**Engineer:** The starting design is a 65-residue minibinder against a bacterial HU family DNA-binding protein.

Target: MNKSELIQTLANKAKMTKADAARAVEALFGVSGGIIATALRKGDRVQITGFGTFETKKRKARTGRNPRTGKEIQIRATTTPSFRAGKGLKDAVKR

Binder: SISEELLLILALLAAETFSEFYKELYKEAAKGGDDDDDETLKEIMEDAEETAKEFKEVEEAFENS

The predicted pose of the binder on its target:
């Protein structure tokens, strides 16, 4: 199921128009300026009891060695998005 | 219950969104233009796979319901 189909399903279940559902989804999950993306760029966690936690995984900059050339390389610090499912969501999927 | 259905829909939307997050993150890291960044790209892909596993059971349950 793709994003457009999920938005239509949400609209049907929540009894709203597809346009309204799309706006809500973009406000929450929009990659550029959605609530989740904005919080994660600040290094904040978004914890939703019963659903799960959106957070970041951070790795510090470090040095490594290219195994083919033997040259020392610089490995940049990275920050990646991460999600951990909560008990409520896990229970819902088992039914 | 509508609450459980909405949780599943929300989780599937989150899964789709995280796929897009990782795609953009991968593109930006690759734009750095250096082969020396291969380790960074590998770390992004590993994190994407780990997160995809968190959503996998939700996707399967929704398709079977």
């Amino acid at each position: 199921m793709n994003k457009s189909e999920l938005i239509q399903t949400l609209a049907n279940k929540a009894k709203m128009t597809k346009a309204d559902a799309a706006r809500a989804v973009e406000a929450l999950f929009g990659v550029s300026g959605g609530i989740i993306a904005t919080a994660l760029r600040k290094g904040d966690r978004v914890q939703i009891t019963g659903f799960g936690t959106f957070e970041t995984k951070k790795r510090k900059a470090r040095t490594g060695r290219n195994p083919r050339t033997g040259k020392e390389i610089q490995i940049r610090a990275t920050t990646t998005p991460s999600f951990r499912a909560g008990k409520g969501l896990k229970d819902a999927v088992k039914r | 219950s509508i609450s459980e259905e909405l949780l599943l829909i929300l989780a599937l939307l989150a899964a789709e969104t995280f796929s897009e997050f990782y795609k953009e993150l991968y593109k930006e890291a690759a734009k750095g233009g250096d082969d020396d960044d291969d380790e960074t790209l590998k770390e992004i892909m590993e994190d994407a796979e780990e997160t995809a596993k968190e959503f996998k059971e939700v996707e399967e349950a929704f398709e079977n319901s």

How does it sit?

**Analyst:** Binder helix 1 lays hydrophobic side chains against target L6, F29, F51, F54 and F83. Helix 2 pairs acidic residues with target K57, R59, R62 and R76. All structures and binding effects here are computed predictions, not experimental measurements.

**Engineer:** What about E4D+F55V? Binder E4 touches target A92 and forms a salt bridge with target R95, while F55 rests on target F83.

**Analyst:** It is predicted to bind far worse, with no reliable pose. The shorter side chains may fall short of their partners, though neither edit is isolated.

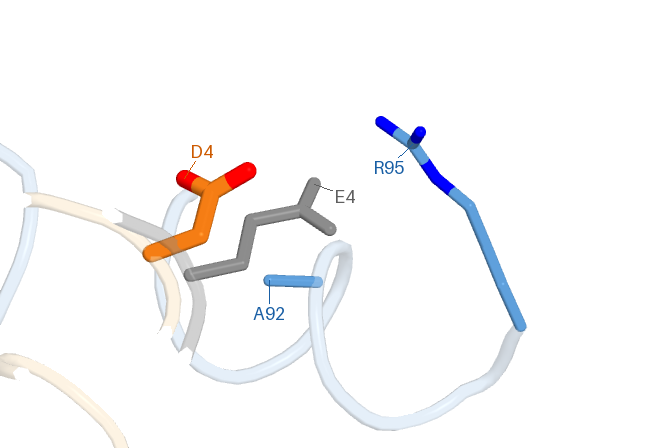
E4D near target A92 and R95, with the old side chain gray, the new one orange and target residues blue. Dashes in these pictures mark polar contacts in a single prediction; the text follows the consensus of the predictions, so the two can differ.

**Engineer:** And L12F+A14P+E24V+D36T? L12 touches target L6, and A14 meets target F29 and F54. E24 and D36 only graze the target.

**Analyst:** It underperforms severely in silico and cannot be placed confidently. Proline is the likeliest cause, since it disrupts helical hydrogen bonding.

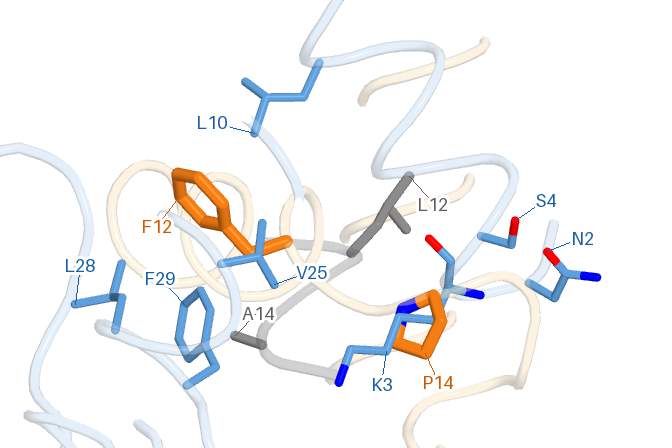
A14P and L12F, overlaid on the earlier pose, near target K3, L10, V25 and F29.

**Engineer:** How does A11S+E24S fare? A11 sits against target F51 and L89, and E24 brushes target V31.

**Analyst:** Predicted binding is about unchanged, so the start remains the working design. S11 keeps only target F51, and S24 has no steady partner. Serine is probably small enough to fit at 11.

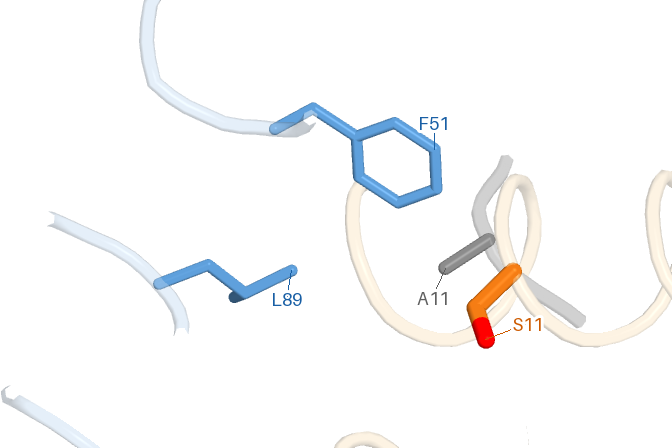
A11S beside target F51 and L89.

**Engineer:** What about F21M+Y22F+D38E+F62Y? F21 touches target V31, A37 and P81, and Y22 hydrogen-bonds to the backbone of target P81. D38 has no steady partner, and F62 meets target M1.

**Analyst:** It is predicted to bind better and becomes the working design. M21 adds target L40, and F22 lies against target T80 and P81 without the hydrogen bond. Contacts at 38 and 62 are unchanged. Flexible methionine may fit its hydrophobic patch better, but no edit can be credited alone.

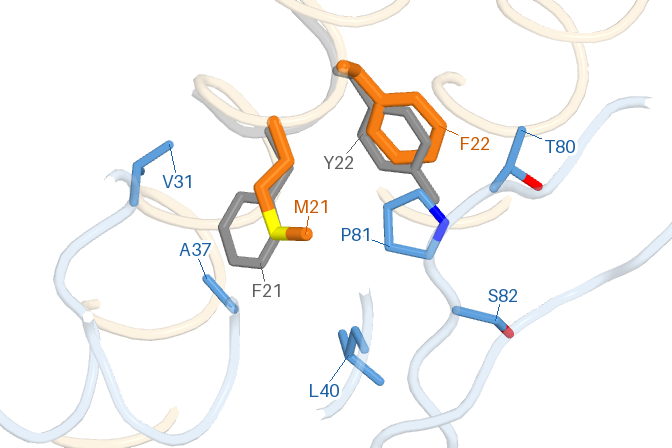
F21M and Y22F among target V31, A37, L40, T80 and P81.

**Engineer:** And I2N+T51M? I2 has no lasting contact, and T51 skims target P81 and S82.

**Analyst:** The pair is predicted to stabilize the complex greatly, and both edits carry forward. N2 hydrogen-bonds to target K13, while M51 reaches target S82 and F83. The new polar partner and the longer hydrophobic side chain may each contribute.

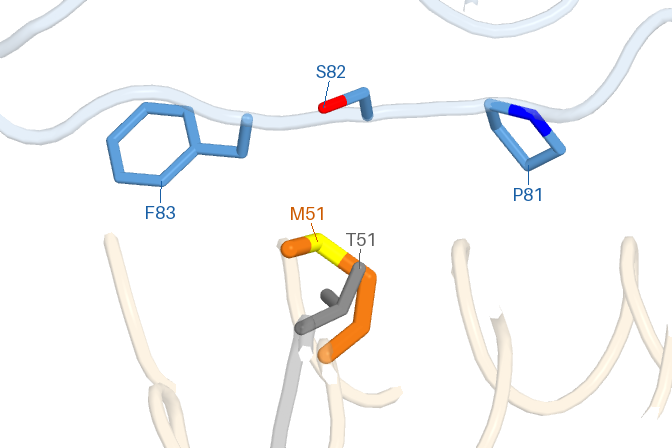
T51M beside target P81, S82 and F83.

**Engineer:** What does L10W+E24Y+E54L+F55W do? L10 touches target F51, and E24 now pairs with target R41. F55 rests on target F83, which E54 grazes.

**Analyst:** It is predicted to bind far worse. W10 spreads onto target L10, L28 and F29, and L54 and W55 both meet target F83. However, the salt bridges to target R41 and R95 disappear, as does the N2 hydrogen bond. The added bulk may shift the helices.

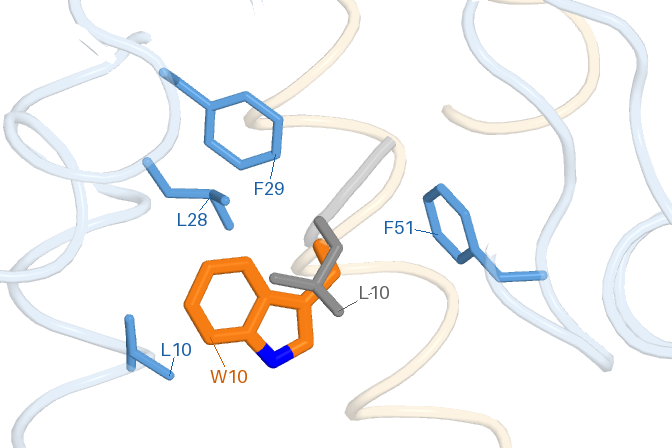
Binder L10W among target L10, L28, F29 and F51.

**Engineer:** And I9F+D36W? I9 lies against target T9 and K13, and D36 against target I73.

**Analyst:** This design underperforms heavily in silico. F9 contacts target L6, T9 and L10, while W36 merely brushes target R76. Binder N2 and E5 each lose a contact with target K13, suggesting that the ring displaces the start of helix 1.

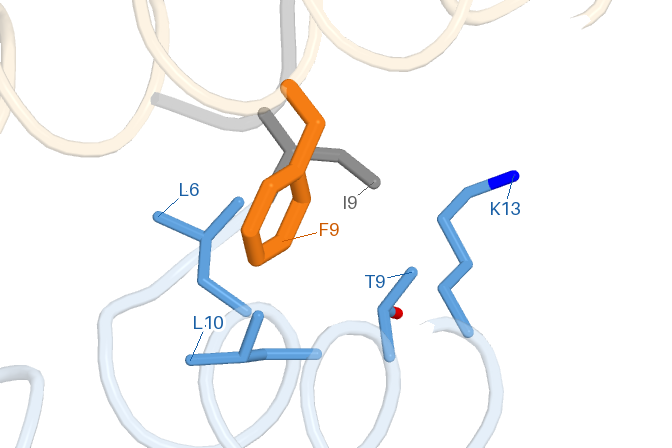
I9F near target L6, T9, L10 and K13.

**Engineer:** What about F18K+E39D+F55A+Y62K? F18 nestles among target L40, F54, P81, S82 and F83. The others touch target I75, F83 and M1, respectively.

**Analyst:** It is predicted to destabilize the complex greatly, leaving no dependable pose. A charge in the hydrophobic pocket is probably costly, although three aromatic rings vanish together.

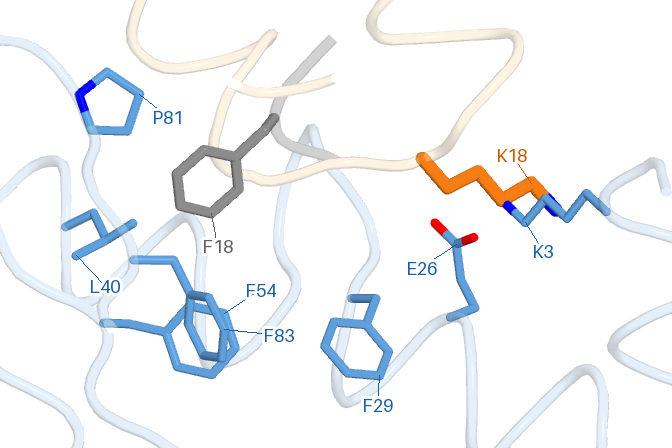
F18K, overlaid on the earlier pose, near target L40, F54, P81 and F83.

**Engineer:** And E43N+V58I? E43 touches target R59, pairs with target R62 and hydrogen-bonds to target T78. V58 grazes target V93.

**Analyst:** It performs about the same in silico and is not kept. N43 hydrogen-bonds to target R59, and I58 settles onto target V93. These gains may simply offset the lost glutamate contacts.

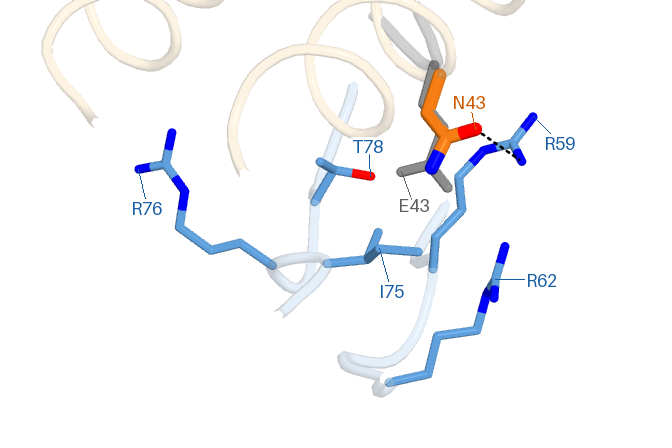
E43N near target R59, R62 and T78.

**Engineer:** How about E24Q+E43D? E24 pairs with target R41, and E43 has those same partners.

**Analyst:** Predicted binding hardly moves, so the working design stands. Q24 loses its salt bridge, while D43 pairs with both target R59 and R62, which may compensate.

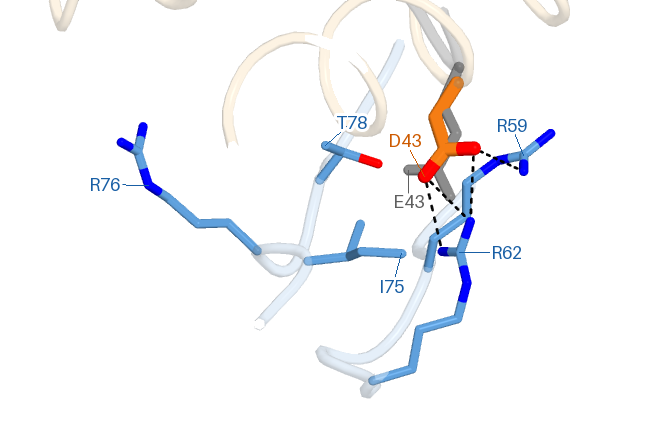
E43D near target R59, R62 and T78.

**Engineer:** What does F18P+D36E do? F18 occupies the pocket by target F54 and F83, and D36 touches target I73.

**Analyst:** It is predicted to bind far worse, with no trustworthy placement. Proline likely both empties the pocket and distorts helix 1.

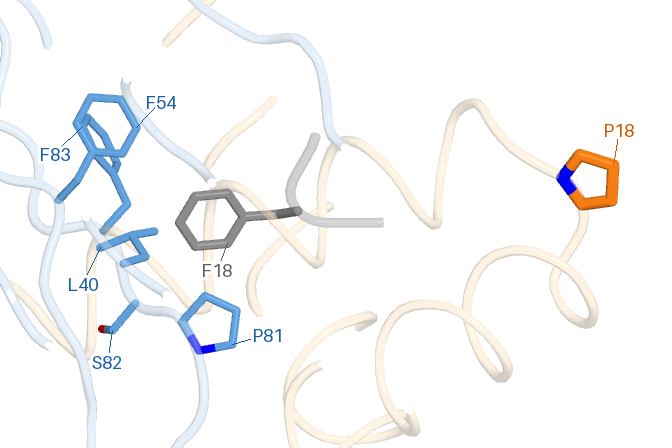
F18P, overlaid on the earlier pose, near target L40, F54, P81 and F83.

**Engineer:** And L13I+E57M? L13 contacts target L6, V25 and F29, while E57 skims target V93.

**Analyst:** It underperforms in silico. I13 keeps those partners and M57 rests on target V93, so the local contacts don't explain the result. Elsewhere, N2 loses its hydrogen bond and F18 loses target L40, perhaps because beta-branched isoleucine nudges the helix.

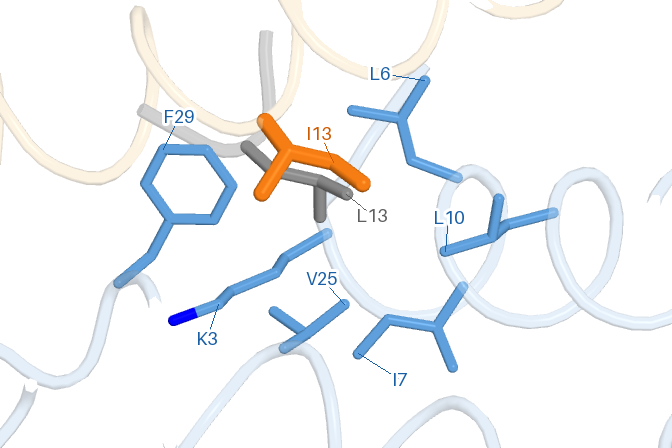
L13I among target L6, V25 and F29.

**Engineer:** What about E43N+E54V? E43 engages target R59, R62 and T78, and E54 grazes target F83.

**Analyst:** It outperforms the working design in silico and replaces it. N43 hydrogen-bonds to target R59, T40 bonds to the backbone of target R76, and I44 meets target T78. Those contacts also appear with E43N+V58I, which brings no gain, so E54V may matter. V54 still only grazes target F83, leaving the reason unclear.

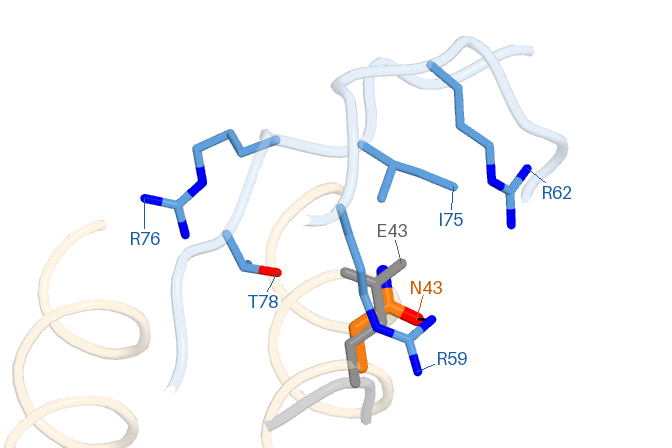
E43N with target R59, R62, R76 and T78.

**Engineer:** And E5Q+N43I? E5 forms a salt bridge with target K13, and N43 hydrogen-bonds to target R59.

**Analyst:** Predicted binding is similar, and neither edit is kept. Q5 hydrogen-bonds to target K13, while I43 lies against target R59 and T78. Both positions seem able to trade one kind of contact for another.

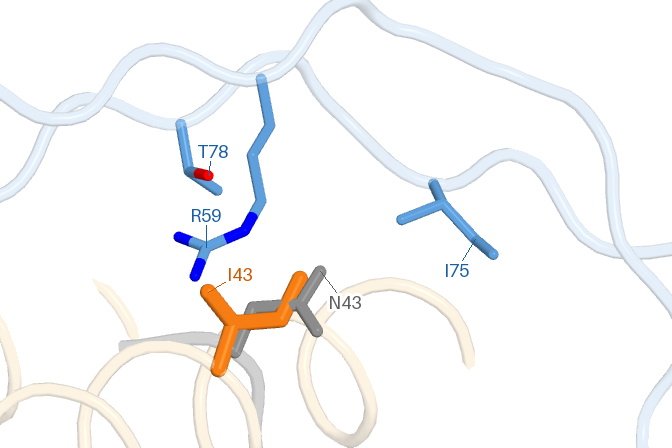
N43I beside target R59, I75 and T78.

**Engineer:** How does E16D+F18H fare? E16 rests on target K3, and F18 fills the pocket by target F54 and F83.

**Analyst:** It is predicted to destabilize the complex severely, and its pose is uncertain. Histidine is aromatic but probably too polar here. Every design replacing F18 so far fares similarly, though each carries other edits.

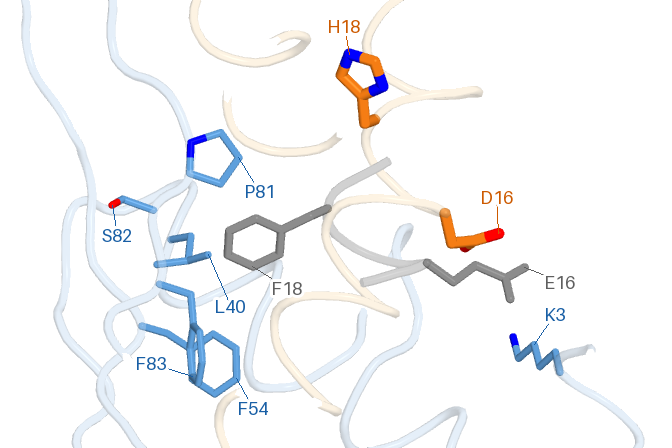
F18H and E16D, overlaid on the earlier pose, near target K3, L40, F54 and F83.

**Engineer:** And A29Q+E57K? The A29 backbone hydrogen-bonds to target R76, and E57 brushes target V93.

**Analyst:** It comes out about level in silico, so the working design stays. Q29 and K57 only skim those same partners, suggesting that both positions are peripheral.

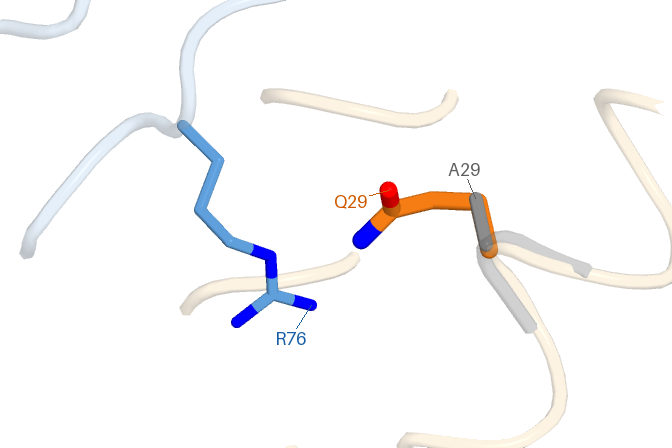
A29Q beside target R76.

**Engineer:** What about E5N+I9T+D36F+E50D? E5 pairs with target K13, and E50 with target K57. I9 touches target L6, T9 and K13, and D36 meets target I73.

**Analyst:** It is predicted to bind worse. Both salt bridges go, binder T9 misses target K13, and F36 makes only glancing contacts. The shorter side chains at 5, 9 and 50 probably lack the reach.

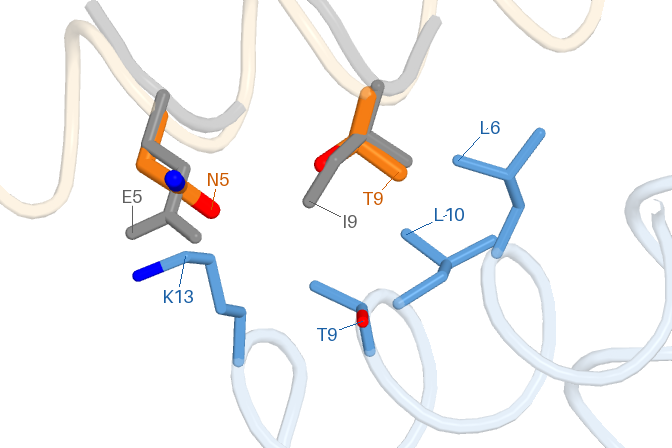
I9T and E5N near target L6, T9, L10 and K13.

**Engineer:** And E5Y+L7E+L8R+L12E? E5 pairs with target K13. L7 touches target F51, G88 and L89, while binder L8 meets target A92 and V93, and binder L12 meets target L6.

**Analyst:** It underperforms drastically in silico, with no credible pose. Charges replacing the leucines likely spoil the hydrophobic face of helix 1.

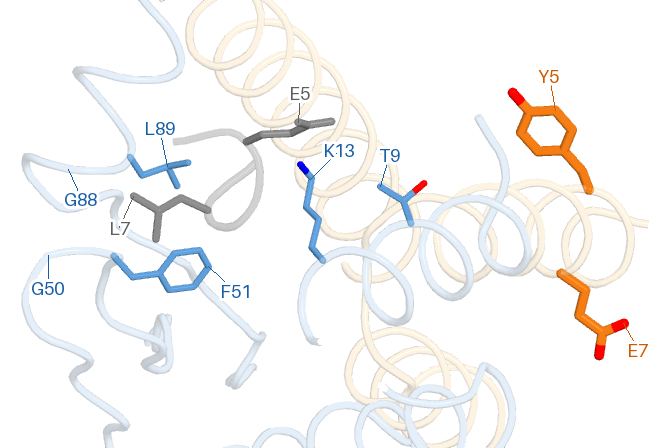
L7E and E5Y, overlaid on the earlier pose, near target K13, F51, G88 and L89.

**Engineer:** Which design is best overall?

**Analyst:** The one carrying I2N+F21M+Y22F+D38E+E43N+T51M+E54V+F62Y. It is predicted to bind far better than the start, with a confidently modelled interface.

Sequence: SNSEELLLILALLAAETFSEMFKELYKEAAKGGDDDDEETLKNIMEDAEEMAKVFKEVEEAYENS

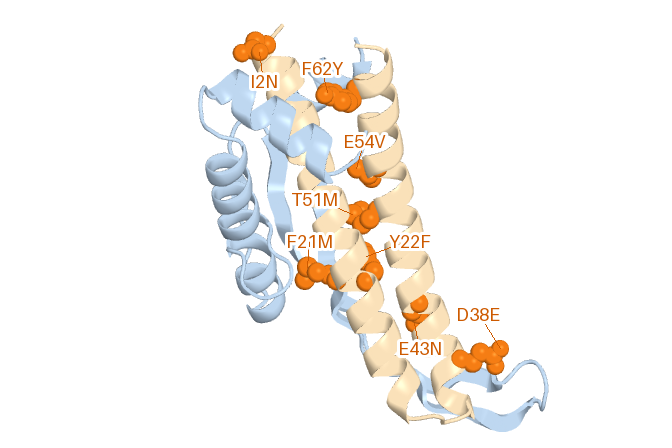
The final complex, with the target pale blue, the binder pale orange and side chains that differ from the start as orange spheres.

**Engineer:** What does this target want from a binder?

**Analyst:** The predictions favor a hydrophobic helix face built from binder L7, L8, I9, L10, L12 and L13, with small residues at 11 and 14 and phenylalanine at 18. Binder M21, F22, M51 and F55 extend that face over the target strand from T80 to F83.

Around it, they favor polar partners for the target's basic residues: binder N2 and E5 for target K13, binder E4 for target R95, and binder D47 and E50 for target K57. Binder position 43 accepts varied side chains.

They disfavor proline in helix 1, charges on its hydrophobic face, large rings at 9 or 10, and shortened side chains at 4, 5, 50 or 55. These lessons come from combined edits, so each single-position preference remains an inference.